Mutations in a minibinder directed at a MoaD/ThiS family protein

A lone phenylalanine is the only aromatic residue in the site examined here, on a MoaD/ThiS family protein from Xanthomonadaceae. It lies among largely aliphatic strand residues, bordered by polar loops and a helix bearing serine and arginine. All structures and binding outcomes below were predicted computationally, and none was measured in an assay.

Target sequence: MDRKEDGAAASAPSLADVVVLIPSGLRRFTGQAGSVDVQAETVGQALRLISDQYPLLRTQMFAGDQQLRRFINVFLNSKDIRFLQQEQTPLRPQDVITILPAIAGG

Starting binder: PLRQLIKIAIELLREKSKKYKPEAEEIAREFKDAIEKDDGKKLIKLAKRLIDIFEKIGSSDEFQKFLLKEMREAIRENA

Here is the predicted structure of the unmutated complex.
Amino acid sequence: MDRKEDGAAASAPSLADVVVLIPSGLRRFTGQAGSVDVQAETVGQALRLISDQYPLLRTQMFAGDQQLRRFINVFLNSKDIRFLQQEQTPLRPQDVITILPAIAGG
Amino acid sequence: PLRQLIKIAIELLREKSKKYKPEAEEIAREFKDAIEKDDGKKLIKLAKRLIDIFEKIGSSDEFQKFLLKEMREAIRENA
Repeated sequence: MDRKEDGAAASAPSLADVVVLIPSGLRRFTGQAGSVDVQAETVGQALRLISDQYPLLRTQMFAGDQQLRRFINVFLNSKDIRFLQQEQTPLRPQDVITILPAIAGG
Repeated sequence: PLRQLIKIAIELLREKSKKYKPEAEEIAREFKDAIEKDDGKKLIKLAKRLIDIFEKIGSSDEFQKFLLKEMREAIRENA
């Protein structure tokens, strides 16, 4: 078999193994999983991977135009990505992404 | 997810208060040791210590409130 299937390991973009934390109020949409491991380059890629894996979670996080709902905040470690590079914020190994629905925004 | 919650809480404490920064570093060292030894009881103690500190700091910060809520739930699940 050709080696392009190993491209992620050999010459792939800078993919990082990261964890996405699912807050307790959203766990019914991930089968009660409190965290999901993903491999991604950016926060945006990680969110898309999770929403592809969990369609019910997708409907809670995104509007019909694939924009995050205004009451959904996303944190990379302790920092809101709105003050970083938004969806283009790069990931490093062992980073933690947190999905936080704003209570006051409801 | 208690381990990841403690990790984030330590990082937030470092940023949020110069007053508590030395204690954050102490907790970080104890956290690293507890992870290495797979010491779940120590992890619970560290989480409780972090909750107490954040309650003393106070804040209407939604991320901080989320973090405390999730840590309390994780403690109950592991106690």

The 79-residue binder met the target through helices 1 and 4. Each design was made from, and compared with, the best design so far, initially the starting binder. All mutations were in the binder.

1. F66L replaced a helix 4 ring that rested on target Pro23, Thr98 and Leu100. The change impaired predicted binding. No reliable pose emerged; leucine was probably too small to span this nonpolar patch.

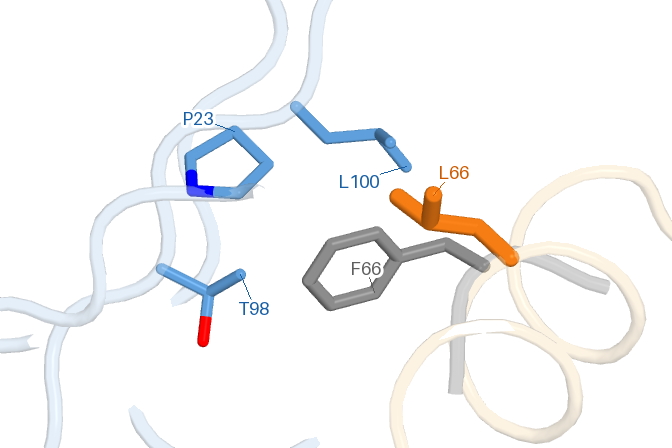
F66L, overlaid on the earlier pose by target Pro23, Thr98 and Leu100, with the old side chain gray, the new orange and target residues blue. Dashes in these pictures mark polar contacts in a single prediction; the text goes by what most predictions agree on, which may be fewer bonds.

2. Q4L altered a helix 1 glutamine lying against target Leu21 and Val96. Following the mutation, the complex showed essentially unchanged predicted binding. Leucine touched target Val19 instead and binder Pro1 reached target Gly34, but two salt bridges disappeared, so gains and losses may have cancelled.

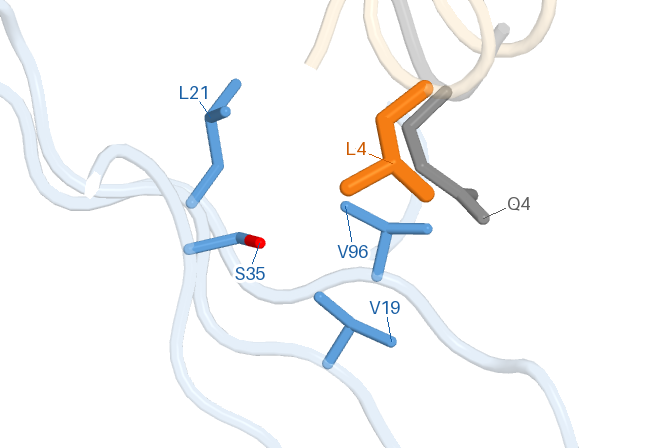
Q4L with target Val19, Leu21, Ser35 and Val96.

3. F63Q removed a helix 4 ring that contacted target Phe75, Ser78, Thr98 and Leu100. The prediction was a large loss of binding. The binder could not be placed with confidence, suggesting that a polar amide was a poor substitute against the target's aromatic ring.

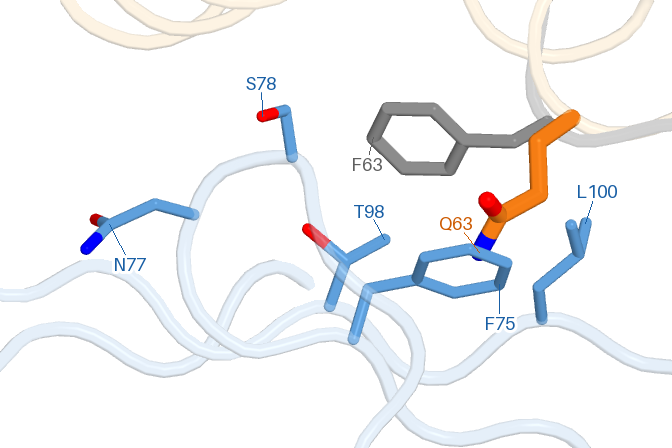
F63Q, overlaid on the earlier pose by target Phe75, Ser78, Thr98 and Leu100.

4. Q4Y was combined with A9S, A47G and E62A. Gln4 had touched target Leu21 and Val96, Glu62 had grazed target Leu100, and neither alanine had a stable contact. Predicted binding was improved, and all four mutations were carried forward. Tyr4 covered target Val19, Leu21, Ser35 and Val96, while the other new residues made no lasting contact. Binder Pro1 gained target Gly34, and binder Lys69 lost its hydrogen bond to target Ser24. The broad ring plausibly helped, although its effect was not isolated.

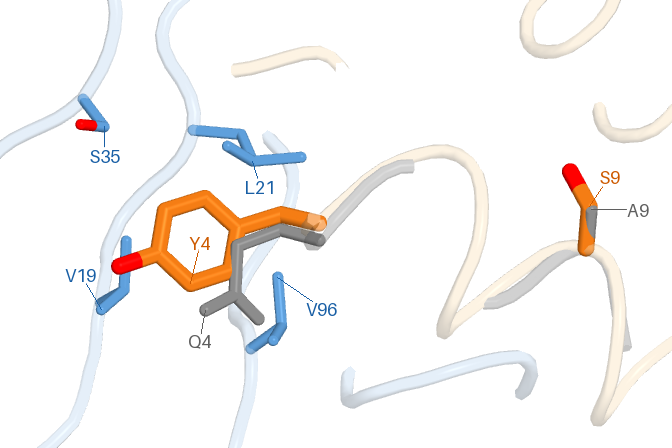
Q4Y and A9S with target Val19, Leu21, Ser35 and Val96.

5. L12F, at a helix 1 residue touching target Ser78, came with A24V, I44V and A79Q, none at a contact position. According to the prediction, the binder held the target better, and this became the best design so far. Phe12 still met Ser78. Binder Ile8 gained contact with target Asn77 and Lys69 regained its bond, while binder Glu15 lost a hydrogen bond to Ser78. No single mutation could be credited.

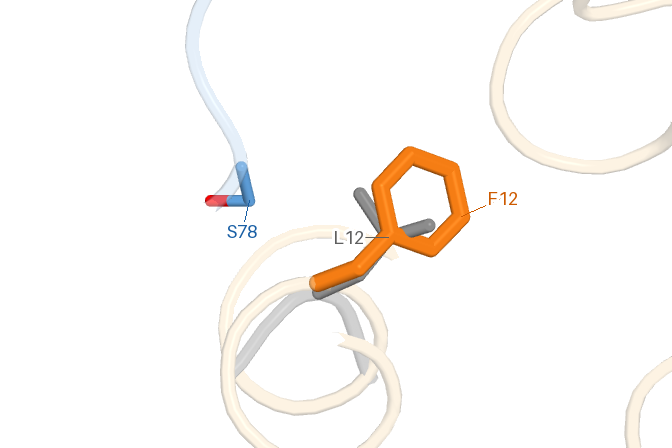
L12F with target Ser78.

6. L5F, I8R, F63S and E77D changed four contacts: Leu5 with target Leu21, Ile8 with target Asn77 and Val96, Phe63 with target Phe75, Ser78 and Thr98, and Glu77's salt bridge with target Arg27. Introduced together, they severely impaired predicted binding. No dependable pose remained. Losing the Phe63 ring may have sufficed, as in design 3, though a charge beside Val96 could have contributed.

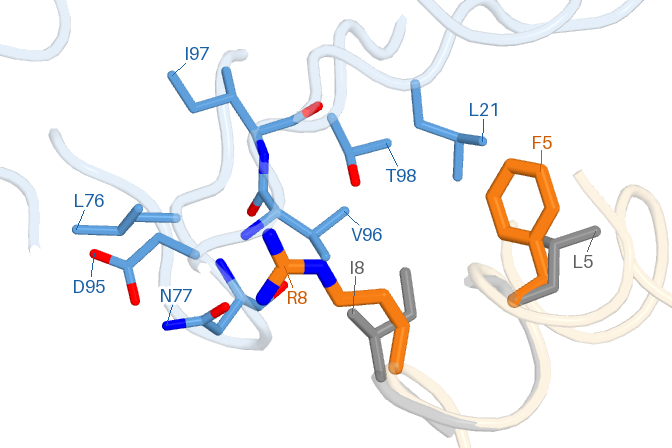
I8R and L5F, overlaid on the earlier pose by target Leu21, Asn77 and Val96.

7. Y4E exchanged the ring lying on target Val19, Leu21 and Ser35 for a carboxylate. The complex then showed greatly impaired predicted binding. Its arrangement was uncertain, presumably because a negative charge suited neither this nonpolar surface nor the nearby target Asp37.

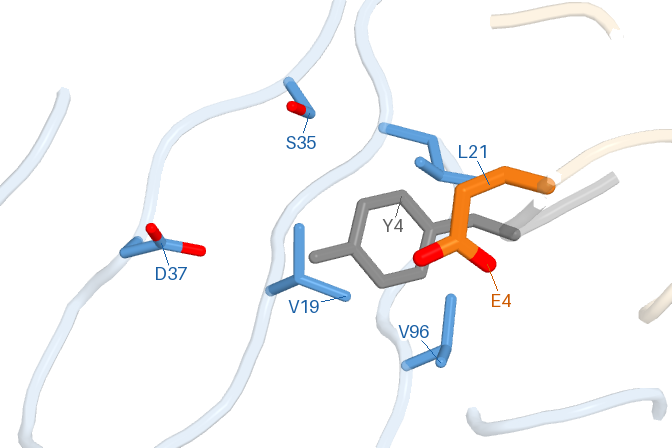
Y4E with target Val19, Leu21, Ser35, Asp37 and Val96.

8. P1E replaced the N-terminal proline, which rested on target Gly34. The computed result was a large loss of binding. No convincing pose was found. One small contact hardly explained this, although charge may again have been unwelcome near target Leu21.

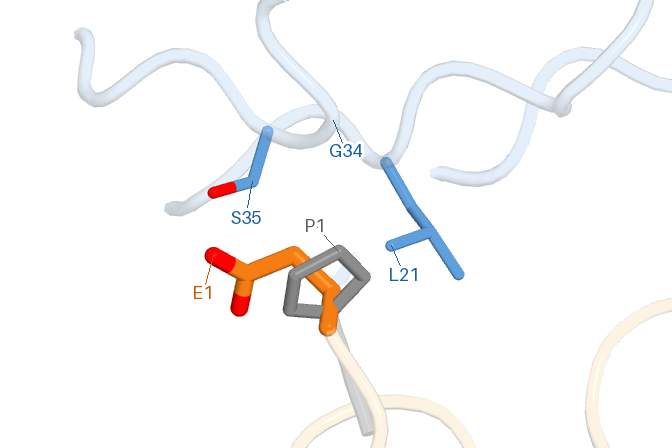
P1E, overlaid on the earlier pose by target Leu21, Gly34 and Ser35.

9. L5H, K7R, E11M and F66Y were made together. Leu5 had contacted target Leu21, Lys7 had hydrogen-bonded to the target Gln94 backbone, Glu11 had brushed target Asn77 and Ser78, and Phe66 had covered target Pro23, Thr98 and Leu100. Predicted binding was impaired. Arg7 kept the bond and Met11 lay against Asn77, but His5 scarcely reached Leu21 and Tyr66 lost Pro23. Thinner nonpolar packing was a possible cause.

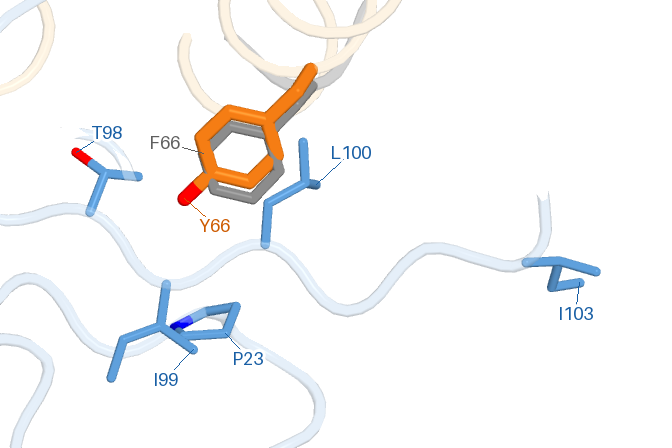
F66Y with target Pro23, Thr98 and Leu100.

10. F66Y alone added a hydroxyl to the ring over target Pro23, Thr98 and Leu100. According to the prediction, the binder held the target about as well as before. Tyr66 kept all three contacts, though binder Tyr4 lost target Ser35. Either ring apparently fitted, so the loss in design 9 probably involved its other mutations.

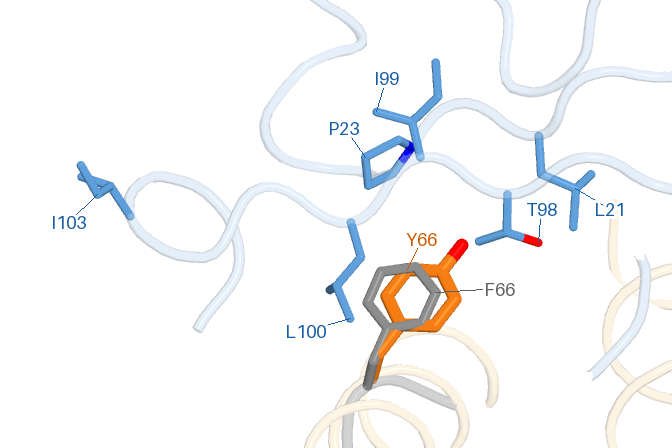
F66Y with target Leu21, Pro23, Thr98 and Leu100.

11. L5M, I8L and E11Q altered helix 1 residues facing target Leu21, Asn77, Ser78 and Val96, while E70P removed a glutamate that touched target Pro23 and hydrogen-bonded to target Ser24. These changes sharply impaired predicted binding. The pose became unreliable. Proline could not have made those side-chain bonds and may have distorted helix 4, but it was not tested alone.

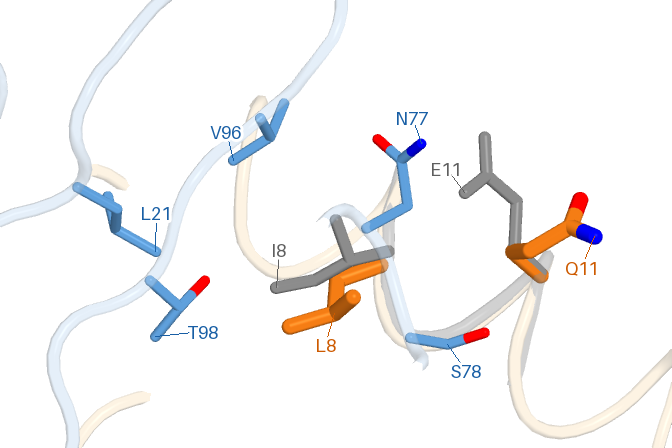
I8L and E11Q, overlaid on the earlier pose by target Asn77, Ser78 and Val96.

12. M71G removed a helix 4 side chain with no persistent target contact. Following the mutation, the complex showed improved predicted binding, and Gly71 was carried forward. Glycine made no stable contact either, so the contacts left the gain unexplained.

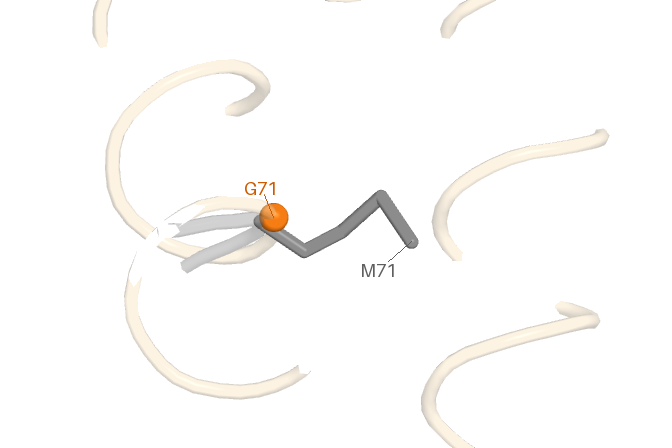
M71G, with no target residue close enough to be drawn.

13. E11D shortened a helix 1 residue that only skimmed target Asn77 and Ser78. The prediction was no appreciable change in binding. Aspartate skimmed the same pair, as befitted a peripheral position.

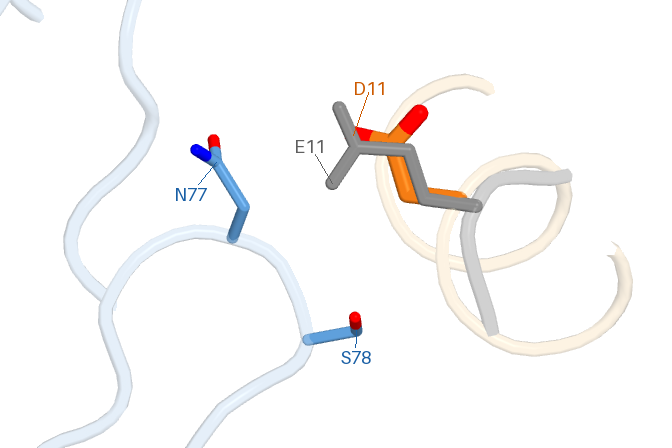
E11D with target Asn77 and Ser78.

14. P1M, E11P, F12W and E70D were combined. Pro1 had touched target Gly34, Glu11 and Phe12 had grazed the loop at target Ser78, and Glu70 had lain against target Pro23 and Ser24, bonding to Ser24 and target Arg27. Predicted binding was roughly preserved, and the best design so far stood. Met1 added target Leu21, Pro11 and Trp12 rested on Ser78, and Asp70 kept the polar bonds without the packing. Binder Tyr4, Leu5 and Glu77 each lost a contact, perhaps offsetting the gains.

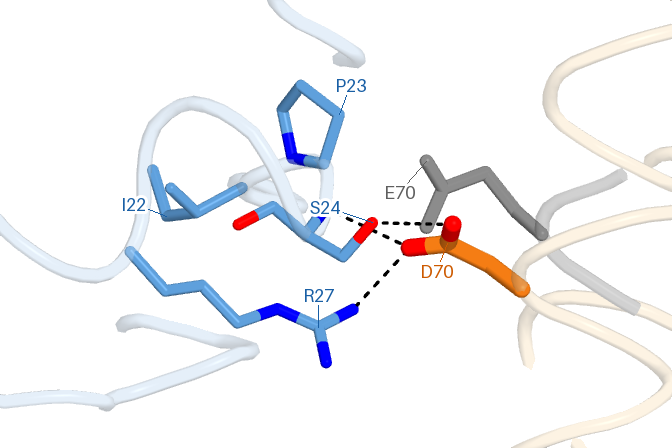
E70D with target Pro23, Ser24 and Arg27.

15. Y4Q, S9A, F12L and G47A restored four starting residues. Tyr4 had covered target Val19, Leu21, Ser35 and Val96, Phe12 had brushed target Ser78, and the others had no stable contact. According to the prediction, the binder was far worse at holding the target. Gln4 kept every partner except Ser35, and Leu12 lay against Ser78. These modest shifts did not fully explain the loss, though it was consistent with a preference for tyrosine at position 4.

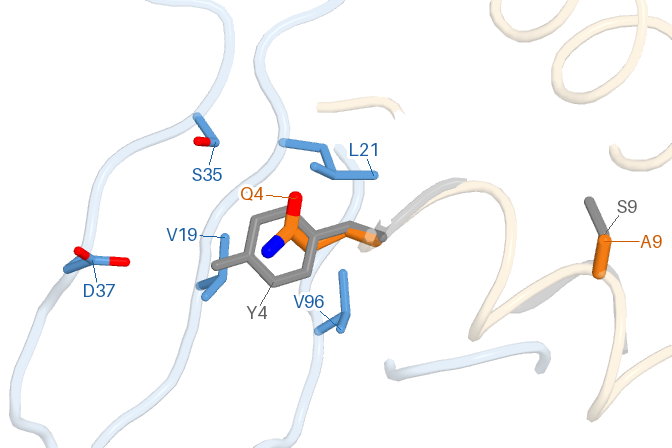
Y4Q and S9A with target Val19, Leu21, Ser35 and Val96.

16. E11F, F63Y, E70D and E77P changed the marginal Glu11, the ring on target Phe75 and Ser78, and both glutamates paired with target Arg27. Together they impaired predicted binding. Phe11 met target Asn77, Tyr63 kept both partners and Asp70 kept its polar bonds, but Pro77 lost the salt bridge. That loss, helix distortion by proline or the added hydroxyl could each have contributed.

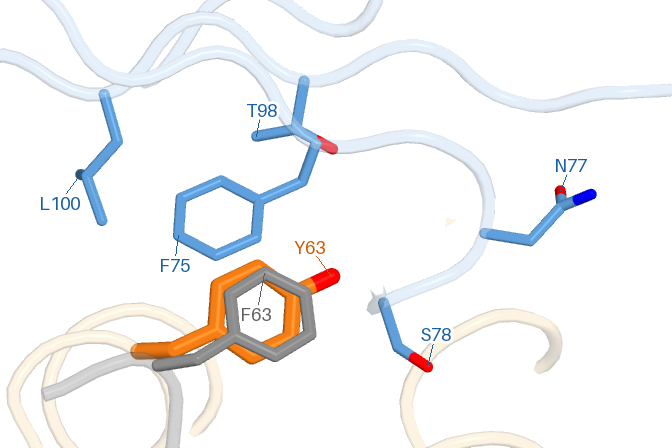
F63Y with target Phe75, Asn77 and Ser78.

17. F66S put a small polar residue in place of the ring over target Pro23, Thr98 and Leu100. The complex then showed greatly impaired predicted binding. Ser66 retained only Leu100 of these and hydrogen-bonded to the target Pro101 backbone. Binder Ile8 gained Thr98, while Lys69 lost its bond to target Ser24. As with leucine, the ring's breadth was evidently missed.

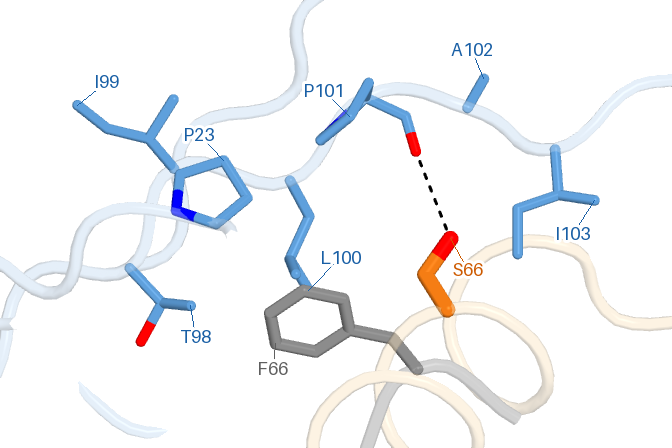
F66S with target Pro23, Thr98, Leu100 and Pro101.

18. K69S shortened the helix 4 lysine that hydrogen-bonded to target Ser24. The computed result was a large loss of binding. No trustworthy pose emerged. Serine was probably too short to reach, but design 4 had improved without this bond, so lysine's charge or length may also have mattered.

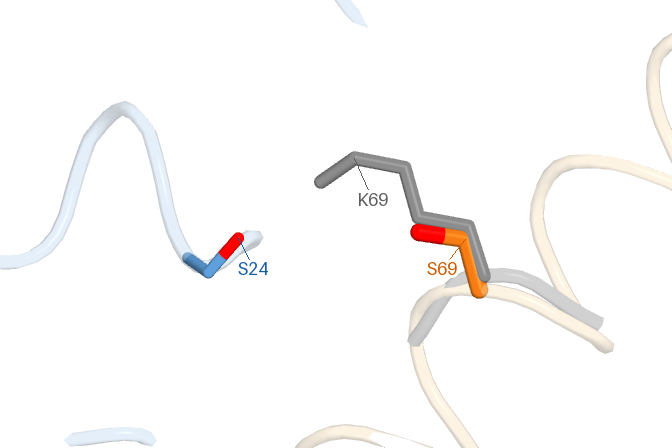
K69S, overlaid on the earlier pose by target Ser24.

19. E11Q, E15N, F63V and K69Q altered the marginal Glu11, Glu15's salt bridge with target Lys79, Phe63's contacts with target Phe75 and Ser78, and Lys69's bond to target Ser24. Predicted binding was severely impaired. Gln11 remained marginal, Asn15 and Gln69 lost their partners, and Val63 touched only Phe75. The damage was probably cumulative.

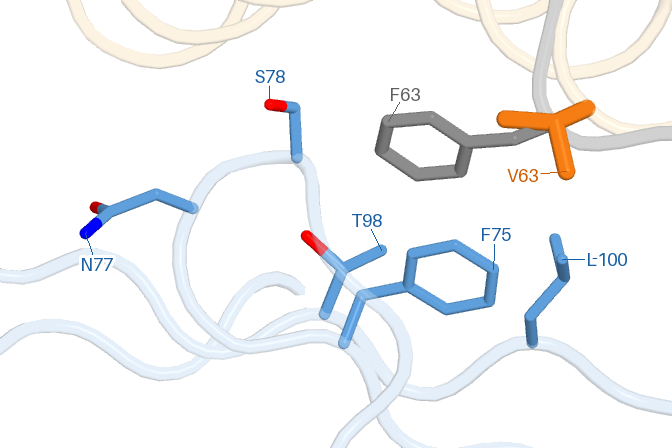
F63V with target Phe75, Asn77 and Ser78.

Design 12 was the best overall, with a confidently modelled interface and far better predicted binding than the starting binder. It carried Q4Y, A9S, L12F, A24V, I44V, A47G, E62A, M71G and A79Q.

Final binder: PLRYLIKISIEFLREKSKKYKPEVEEIAREFKDAIEKDDGKKLVKLGKRLIDIFEKIGSSDAFQKFLLKEGREAIRENQ

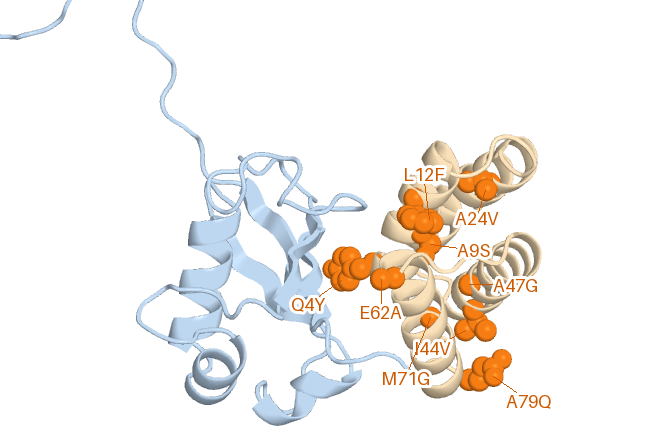
The final complex, with the target pale blue, the binder pale orange and side chains differing from the start as orange spheres.

The predictions favored three aromatic anchors on the binder: tyrosine at position 4 over target Val19, Leu21, Ser35 and Val96; phenylalanine at 63 against target Phe75; and phenylalanine or tyrosine at 66 over target Pro23, Thr98 and Leu100. Nonpolar Pro1, Leu5 and Ile8 completed the packing, while position 11 appeared permissive.

Around this core, the favored binder offered Lys69 and Glu73 to target Ser24, an acid at 70 to Ser24 and target Arg27, and Glu77 to Arg27. Binder Glu15 paired with target Lys79, and binder Lys7 with the target Gln94 backbone. The predictions argued against glutamate at positions 1 and 4, smaller nonaromatic residues at 63 and 66, and serine at 69. Less certainly, since it appeared only alongside other mutations, they also disfavored proline in helix 4.